Student: What does the starting design look like on its target? Here are the two chains.

Target, a purine nucleoside phosphorylase from Clostridia: MDIKYIEYNKITHNRNTTDIREHEGVSYITFKNLSEAQVVHGFSTRIGGVSKGHLSTMNLSFHRGDDPDLVMENHRRLSEAIGYDHRKLVFSDQVHETRIHKVTEADIGKGITCESDIKGIDGLMTDVPGIPLITFYADCVPVYYYDPVKAVVAMNHSGWRGTVAKISREMIKALNSEYGCDPADLICAVGPSICRKCYEVSEDVAQEFEKAYTPEQYDTMITKKENGKYLLDLHVANYYNLVDNGVLPEHIDVTDICTCCNPEILFSHRASHGRRGNLGAVIMLK

Starting design, a 94-residue minibinder: DLLDLLEELLEQGILTEDEYDRYKDRFEEASEDPKKGRKVVLELFEAIVKKGLSEKSQKKAIKEAKKELPEIEDVEEMVDWFYDAADEYGIYPI

In silico complex, binder last:
Amino acid sequence: MDIKYIEYNKITHNRNTTDIREHEGVSYITFKNLSEAQVVHGFSTRIGGVSKGHLSTMNLSFHRGDDPDLVMENHRRLSEAIGYDHRKLVFSDQVHETRIHKVTEADIGKGITCESDIKGIDGLMTDVPGIPLITFYADCVPVYYYDPVKAVVAMNHSGWRGTVAKISREMIKALNSEYGCDPADLICAVGPSICRKCYEVSEDVAQEFEKAYTPEQYDTMITKKENGKYLLDLHVANYYNLVDNGVLPEHIDVTDICTCCNPEILFSHRASHGRRGNLGAVIMLK
Amino acid sequence: DLLDLLEELLEQGILTEDEYDRYKDRFEEASEDPKKGRKVVLELFEAIVKKGLSEKSQKKAIKEAKKELPEIEDVEEMVDWFYDAADEYGIYPI
């Protein structure tokens, strides 16, 4: 497997933060800090599934016109590779906002084995062992959270809207209020997603980031192009969202893998012109 | 196809259920007719741009859409065009 890695960034220290894993033809990505902490987690690739065409092969979305039996088999295969029970997955309808849902035993299987009422939610958290949380991607940023002191895991979906609206601040507040988590105890990963080099955006998007960050922070996440558009670094922005809310820099691993740079291995909305499946980011307490 | 695009926009919260319902039948009809396809894709793009962008960016985006969409004969390429344009302006949020 031939991965194009993101250039080193002095803000995020994003060198050698990931490992490529394989299990019976299924390929997935893990973060070194979460692996050292022995947290069940991963980020899927498009490799090792049964879907066809532009969804080939490991599409995890039931909502992109795929055969639901193939999507279920893809979930089963990924779950064997990472080490969770796919029938216990909990996920939401992601809407690019900042609401967080506390997952309990009553939510087990919502969206995969039974109907779900988890709507308008971009972040999930739980202290219940054995419940795998999953969120879905094709360029947006997954952010993983593990509190080894309180025994809590969390995951949020952070596209540019959620990033600029500081969903990680809302997650950290929710982890503190619901479980007593101290941000300094959190071990976090900013997962595989679109990098600055690939993420050209309009002035409208860039202006929202200029409003939401200090001038010094903004200068580290933005490159203005000659064509009047901007390259935006969501990895740097999400890193600041964590540090600004009390996560220790040494507790954060930031991806060295871009989804858009690696479209043969990872689904990318930008690289495929929207014709693609979804990847999944998973975390579970043992 | 064009209906898959509309369903995706609903799923992502870019369209409301009322907006989806207004476009559904027209998008189904347009899947086999590129002339109808260009018309409904432009109308959808204009509606979404007017909700999400500054007045300056709306005018620029709509001007470019009216220039580019007539040159596209394949319905599948119209979908690709829509995703690229919506993505670039942050309407389809990554």

Tutor: The binder's helix 5 lies along the target's H269, R270 and H273, and its C-terminal tail reaches in among H96, C140, W160, R161 and Y199. Helix 1 meets the target's H63, R64 and H96, while the start of helix 4 and the preceding loop meet D204. All structures and binding effects we discuss are computed, not measured. Each step is compared with the reference, the best design so far.

Student: The first step is K56I/D87E. The binder's K56 only grazes the target's E203, while D87 rests against H269 and R270 and forms a salt bridge with R270. What happens?

Tutor: The pair is predicted to destabilize the complex severely. No reliable binding pose emerges, so there are no new contacts to interpret, and neither substitution can be singled out. The starting design remains the reference.

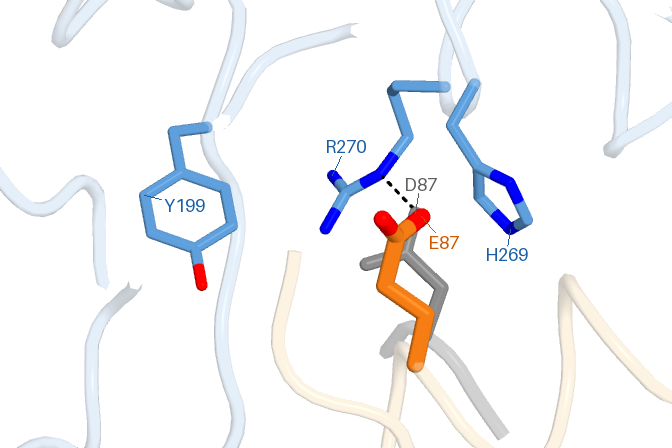
D87E near the target's Y199, H269 and R270, with the old side chain gray, the new one orange and target residues blue. Here and below, any dashes link polar atoms that lie close in one sampled model; the description keeps to bonds found in a majority of the models.

Student: What about E11H in helix 1, where the glutamate leans on the target's H63?

Tutor: It is predicted to bind better and becomes the reference. The histidine leans on H63 too. A mostly neutral ring may suit that neighbor better than a carboxylate, though the contacts alone don't explain the gain.

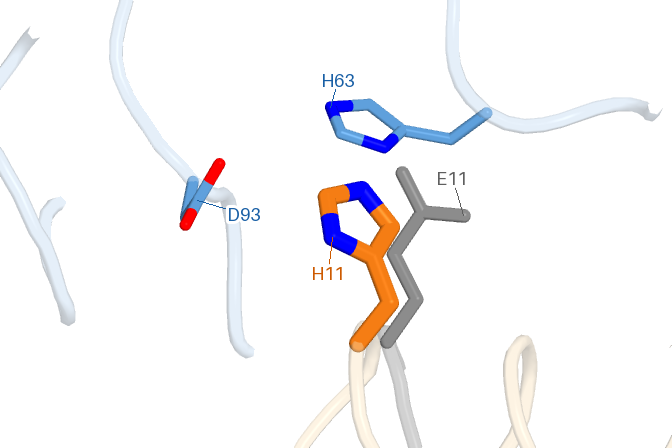
E11H with the target's H63 and D93.

Student: Then D80N in helix 5. In the reference, this aspartate touches the target's H273 and pairs with R275.

Tutor: That comes out ahead in the prediction and is carried forward. Asparagine keeps the H273 contact without the salt bridge, and the binder's I94 loses touch with C140. The charge seems dispensable, perhaps because an exposed salt bridge gains little in water and this helix is already rich in acids.

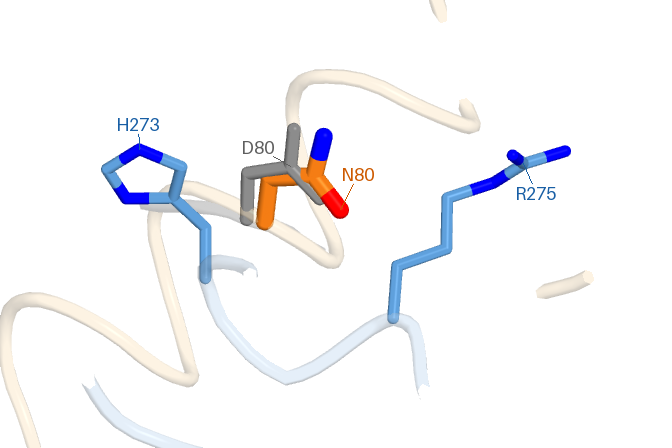
D80N with the target's H273 and R275.

Student: How does Y83Q fare? The tyrosine lies against the target's H269 and G274.

Tutor: It is predicted to weaken binding greatly, so the reference stays. Glutamine hydrogen-bonds to H269 and touches H273, but the G274 contact goes, as do hydrogen bonds from the binder's S54 to D204 and Y92 to R276. A flexible amide probably cannot replace the broad ring that seats this helix.

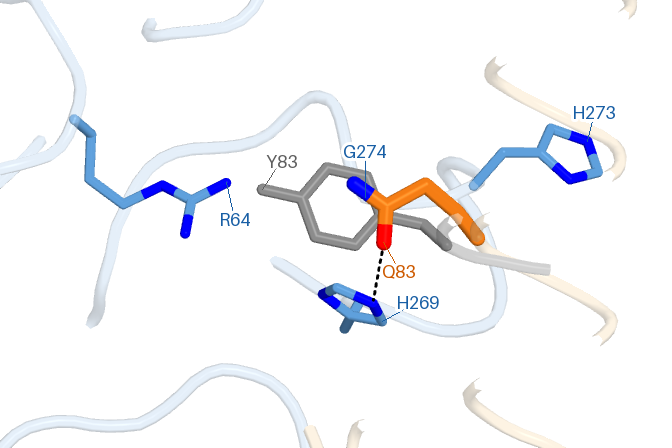
Y83Q with the target's R64, H269, H273 and G274.

Student: In the tail, the binder's P93 nestles against the target's H96, W160 and R161. What does P93D do?

Tutor: It is inferior by the score and is dropped. The aspartate hydrogen-bonds to the backbone of W160 and R161, and its own backbone bonds to H96. However, neighboring I94 loses its backbone hydrogen bonds to W160 and Y199. Proline restricts backbone rotation, so it may hold the tail in the shape those bonds need.

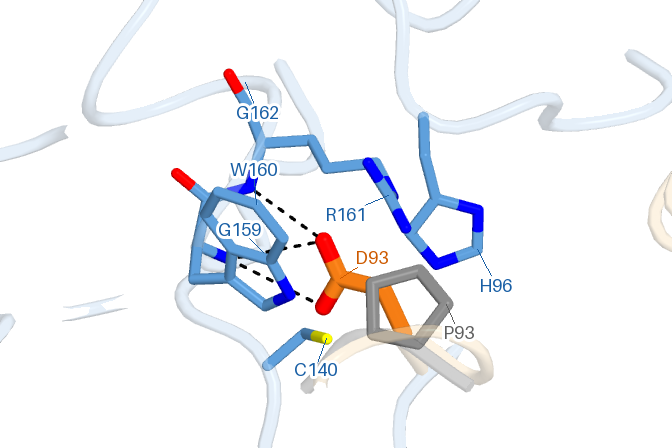
P93D with the target's H96, G159, W160 and R161.

Student: And Y83D/P93D, replacing both the ring on the target's H269 and G274 and the proline on H96, W160 and R161?

Tutor: This falls far behind in the prediction and is not kept. The binder's D83 hydrogen-bonds to H269 and the G274 backbone, and its D93 bonds as in the previous step. Yet the pose shifts, and the binder's Q12 loses its bond to H96. The setback exceeds that of P93D alone, suggesting that losing the tyrosine adds to it.

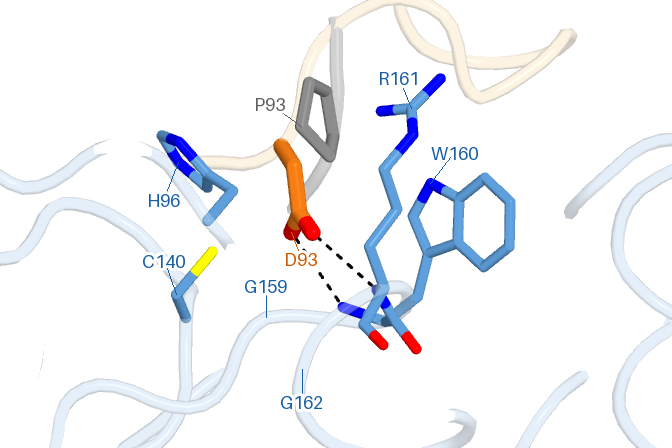
P93D, from the Y83D/P93D pair, with the target's H96, G159, W160 and R161.

Student: Next is E8D/N80S. The binder's E8 has a salt bridge with the target's R64, and N80 touches H273.

Tutor: Together they are predicted to stabilize the complex, giving a new reference. The shorter D8 keeps the R64 bridge, while S80 only brushes H273 and R275. Elsewhere, the binder's S54 adds a hydrogen bond to D204 and I94 regains C140. A slightly better overall fit may be responsible, but neither substitution can take the credit alone.

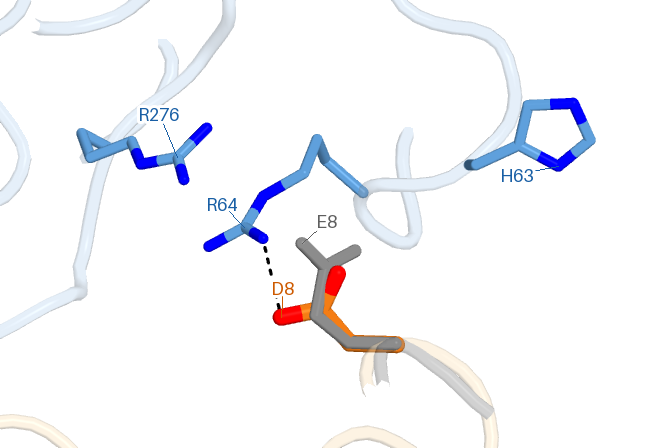
E8D with the target's H63, R64 and R276.

Student: What does P93D do on this reference, where the proline still sits against the target's H96, W160 and R161?

Tutor: It is predicted to bind worse, and proline stays. The aspartate hydrogen-bonds to H96 and the W160 backbone and touches C140. Meanwhile the binder loses the Q12 bond to H96, the L53 contact with D204 and the close fit of E88 against K229. Local polar bonds apparently fail to repay disruption across the interface.

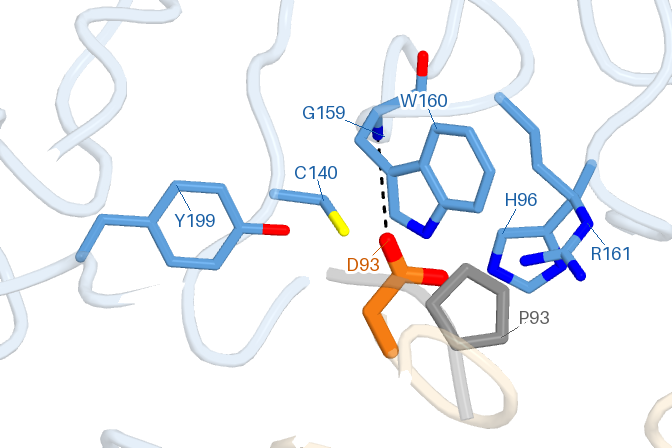
P93D with the target's H96, C140, W160 and R161.

Student: And Y83D by itself, at the ring covering the target's H269 and G274?

Tutor: The design is far inferior by the score and is set aside. Aspartate touches both residues, but the binder's E88 loses its backbone bond to S202 and Y92 its bond to R276. As with glutamine, a smaller polar group seems unable to give the support of the aromatic ring.

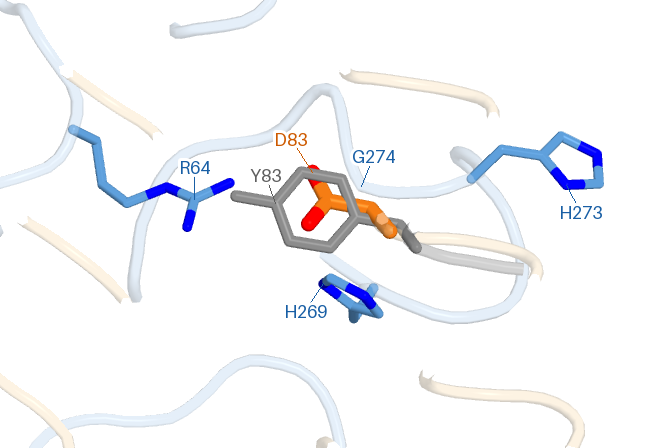
Y83D with the target's R64, H269, H273 and G274.

Student: What about D87F? The binder's aspartate rests on the target's R270 and makes a salt bridge with it.

Tutor: That is predicted to destabilize the complex sharply, so the reference holds. Phenylalanine reaches I194, Y199, H269 and R270, but cannot form the bridge. The tail also loses the bonds from Y92 to R276 and from I94 to the W160 backbone. The ring probably crowds the tail while leaving the arginine without its partner.

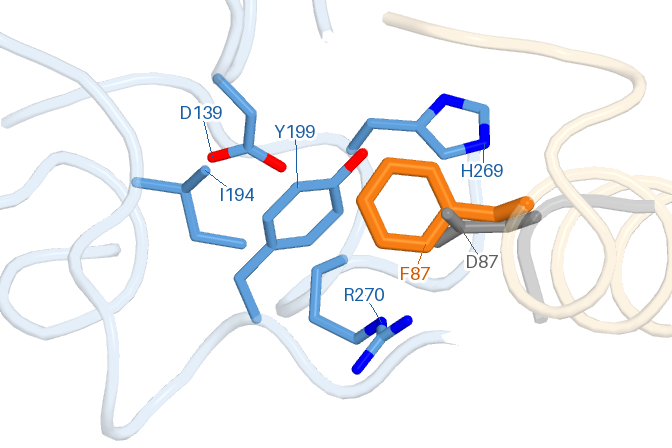
D87F with the target's I194, Y199, H269 and R270.

Student: Q12N/S57G alters two hydrogen-bonding residues: the binder's Q12 bonds to the target's H96, and S57 to D204. How does it do?

Tutor: It is predicted to bind much worse and is discarded. N12 touches H96 without bonding, G57 hardly reaches D204, and the binder's I94 loses its backbone bond to W160. Asparagine may be too short, and glycine lacks a hydroxyl and tends to loosen helices. Their separate shares are unknown.

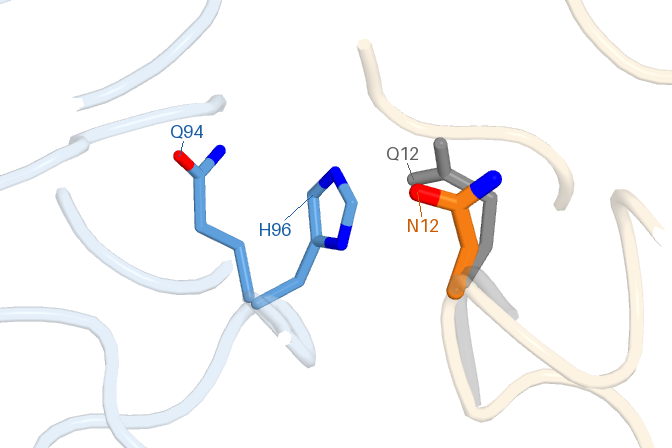
Q12N with the target's Q94 and H96.

Student: Now D87F/I94V. The binder's D87 pairs with the target's R270. I94 fits against D139, C140, Y199 and H269, with backbone hydrogen bonds to W160 and Y199.

Tutor: The prediction puts it well behind, by a large margin, and the reference is unchanged. F87 again contacts I194, Y199, H269 and R270. Valine keeps only C140, and the binder's P93 comes away from W160 and R161. The tail appears to lose its seating, but D87F alone is already a large setback, so valine's own cost is unclear.

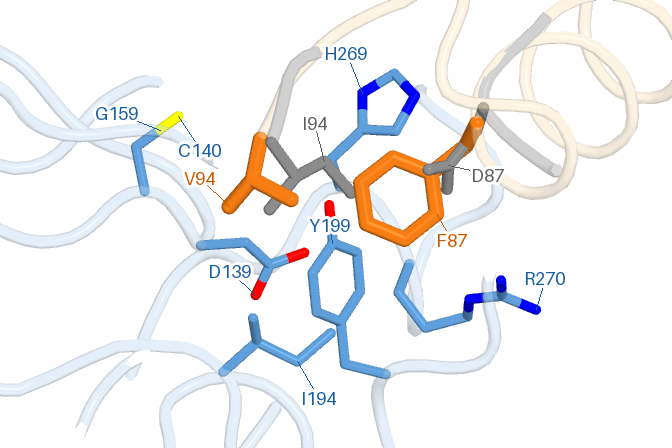
D87F/I94V with the target's D139, C140, I194, Y199, H269 and R270.

Student: What if the proline on the target's H96, W160 and R161 takes an uncharged substitution, P93A?

Tutor: It is predicted to weaken binding and is not adopted. Alanine makes just a backbone hydrogen bond to H96, and the binder's I94 trades D139 for Y137 and A138. Since both alanine and aspartate fall short, the likely common cause is loss of proline's rigid ring.

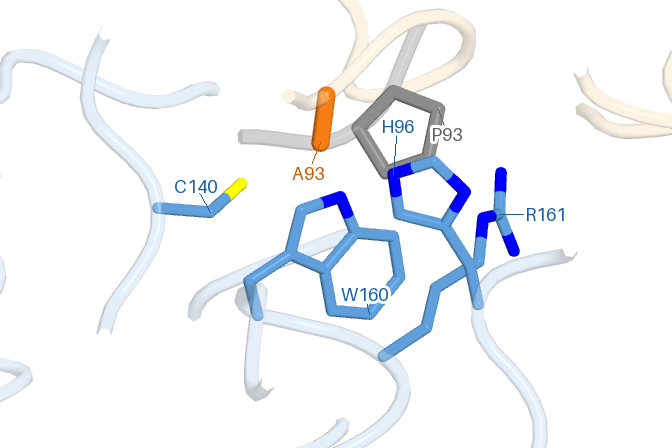
P93A with the target's H96, C140, W160 and R161.

Student: How about S54T? This loop serine bonds to the target's D204 through both backbone and side chain.

Tutor: The two designs are about level by the score, so serine stays. Threonine keeps only the backbone bond, which suggests the side-chain bond adds little.

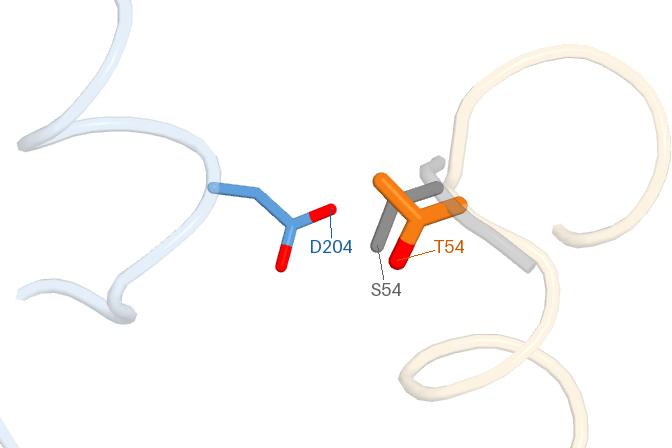
S54T with the target's D204.

Student: Then D84K/E88Q. The binder's D84 touches and hydrogen-bonds to the target's H273. E88 lies against K229 in a salt bridge and makes a backbone bond with S202.

Tutor: Predicted binding is essentially unchanged, and the reference stands. K84 still touches H273, and Q88 keeps the K229 contact and the S202 bond. The H273 hydrogen bond and the salt bridge disappear. Both may be dispensable, although new contacts, such as the binder's Y83 with H273, could be compensating.

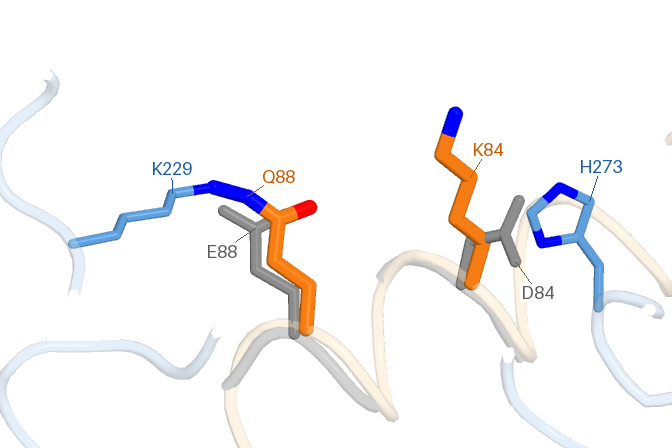
D84K/E88Q with the target's K229 and H273.

Student: And E76D, where the binder's glutamate forms a salt bridge with the target's R275?

Tutor: It comes out about even in the prediction and is not carried forward. The shorter aspartate scarcely reaches R275. As at position 80, pairing with this arginine seems to matter little.

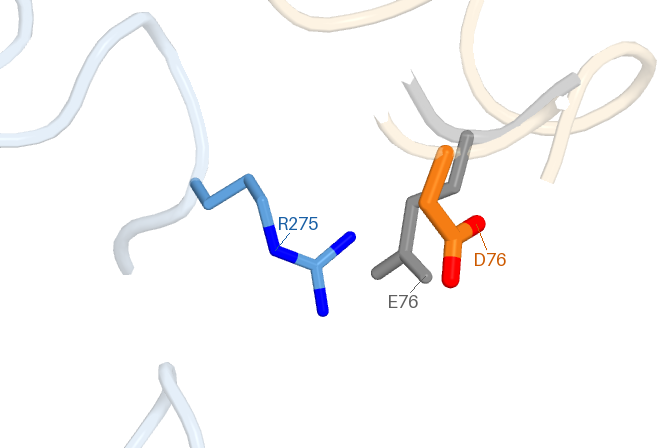
E76D with the target's R275.

Student: Which design is best overall?

Tutor: The one carrying E8D/E11H/D80S, with position 80 changed by way of asparagine. It is predicted to bind far better than the starting design, and its modelled interface is confident.

Final design: DLLDLLEDLLHQGILTEDEYDRYKDRFEEASEDPKKGRKVVLELFEAIVKKGLSEKSQKKAIKEAKKELPEIEDVEEMVSWFYDAADEYGIYPI

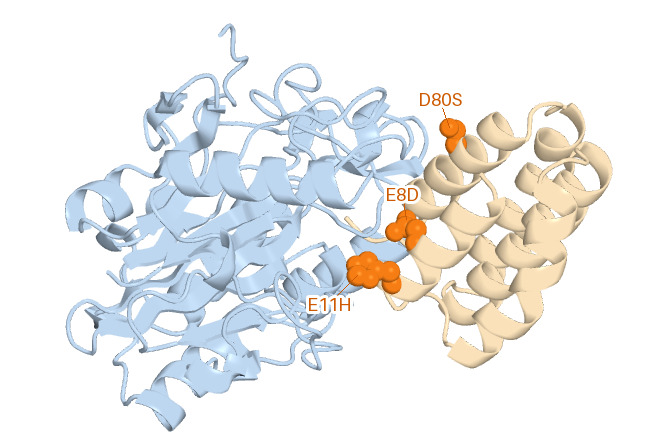
The whole final complex, with the target pale blue, the binder pale orange and side chains that differ from the start as orange spheres.

Student: So what does this target want from a binder?

Tutor: The predictions favor a core formed by helix 5 and the tail: aromatic Y83 against the target's H269 and G274, short acidic D87 paired with R270, and rigid P93 against H96, W160 and R161. They also appear to favor keeping I94 seated with its backbone bonds, and the hydrogen-bonding Q12 and S57, though those three are changed only in pairs.

Around that core, they favor histidine at binder position 11, an acid at 8 facing the target's R64, and a small neutral residue at 80. Positions 54, 76, 84 and 88 tolerate the substitutions tried. Avoid smaller polar residues at 83, a bulky ring at 87 and loss of the proline at 93, even when the replacement makes new contacts of its own.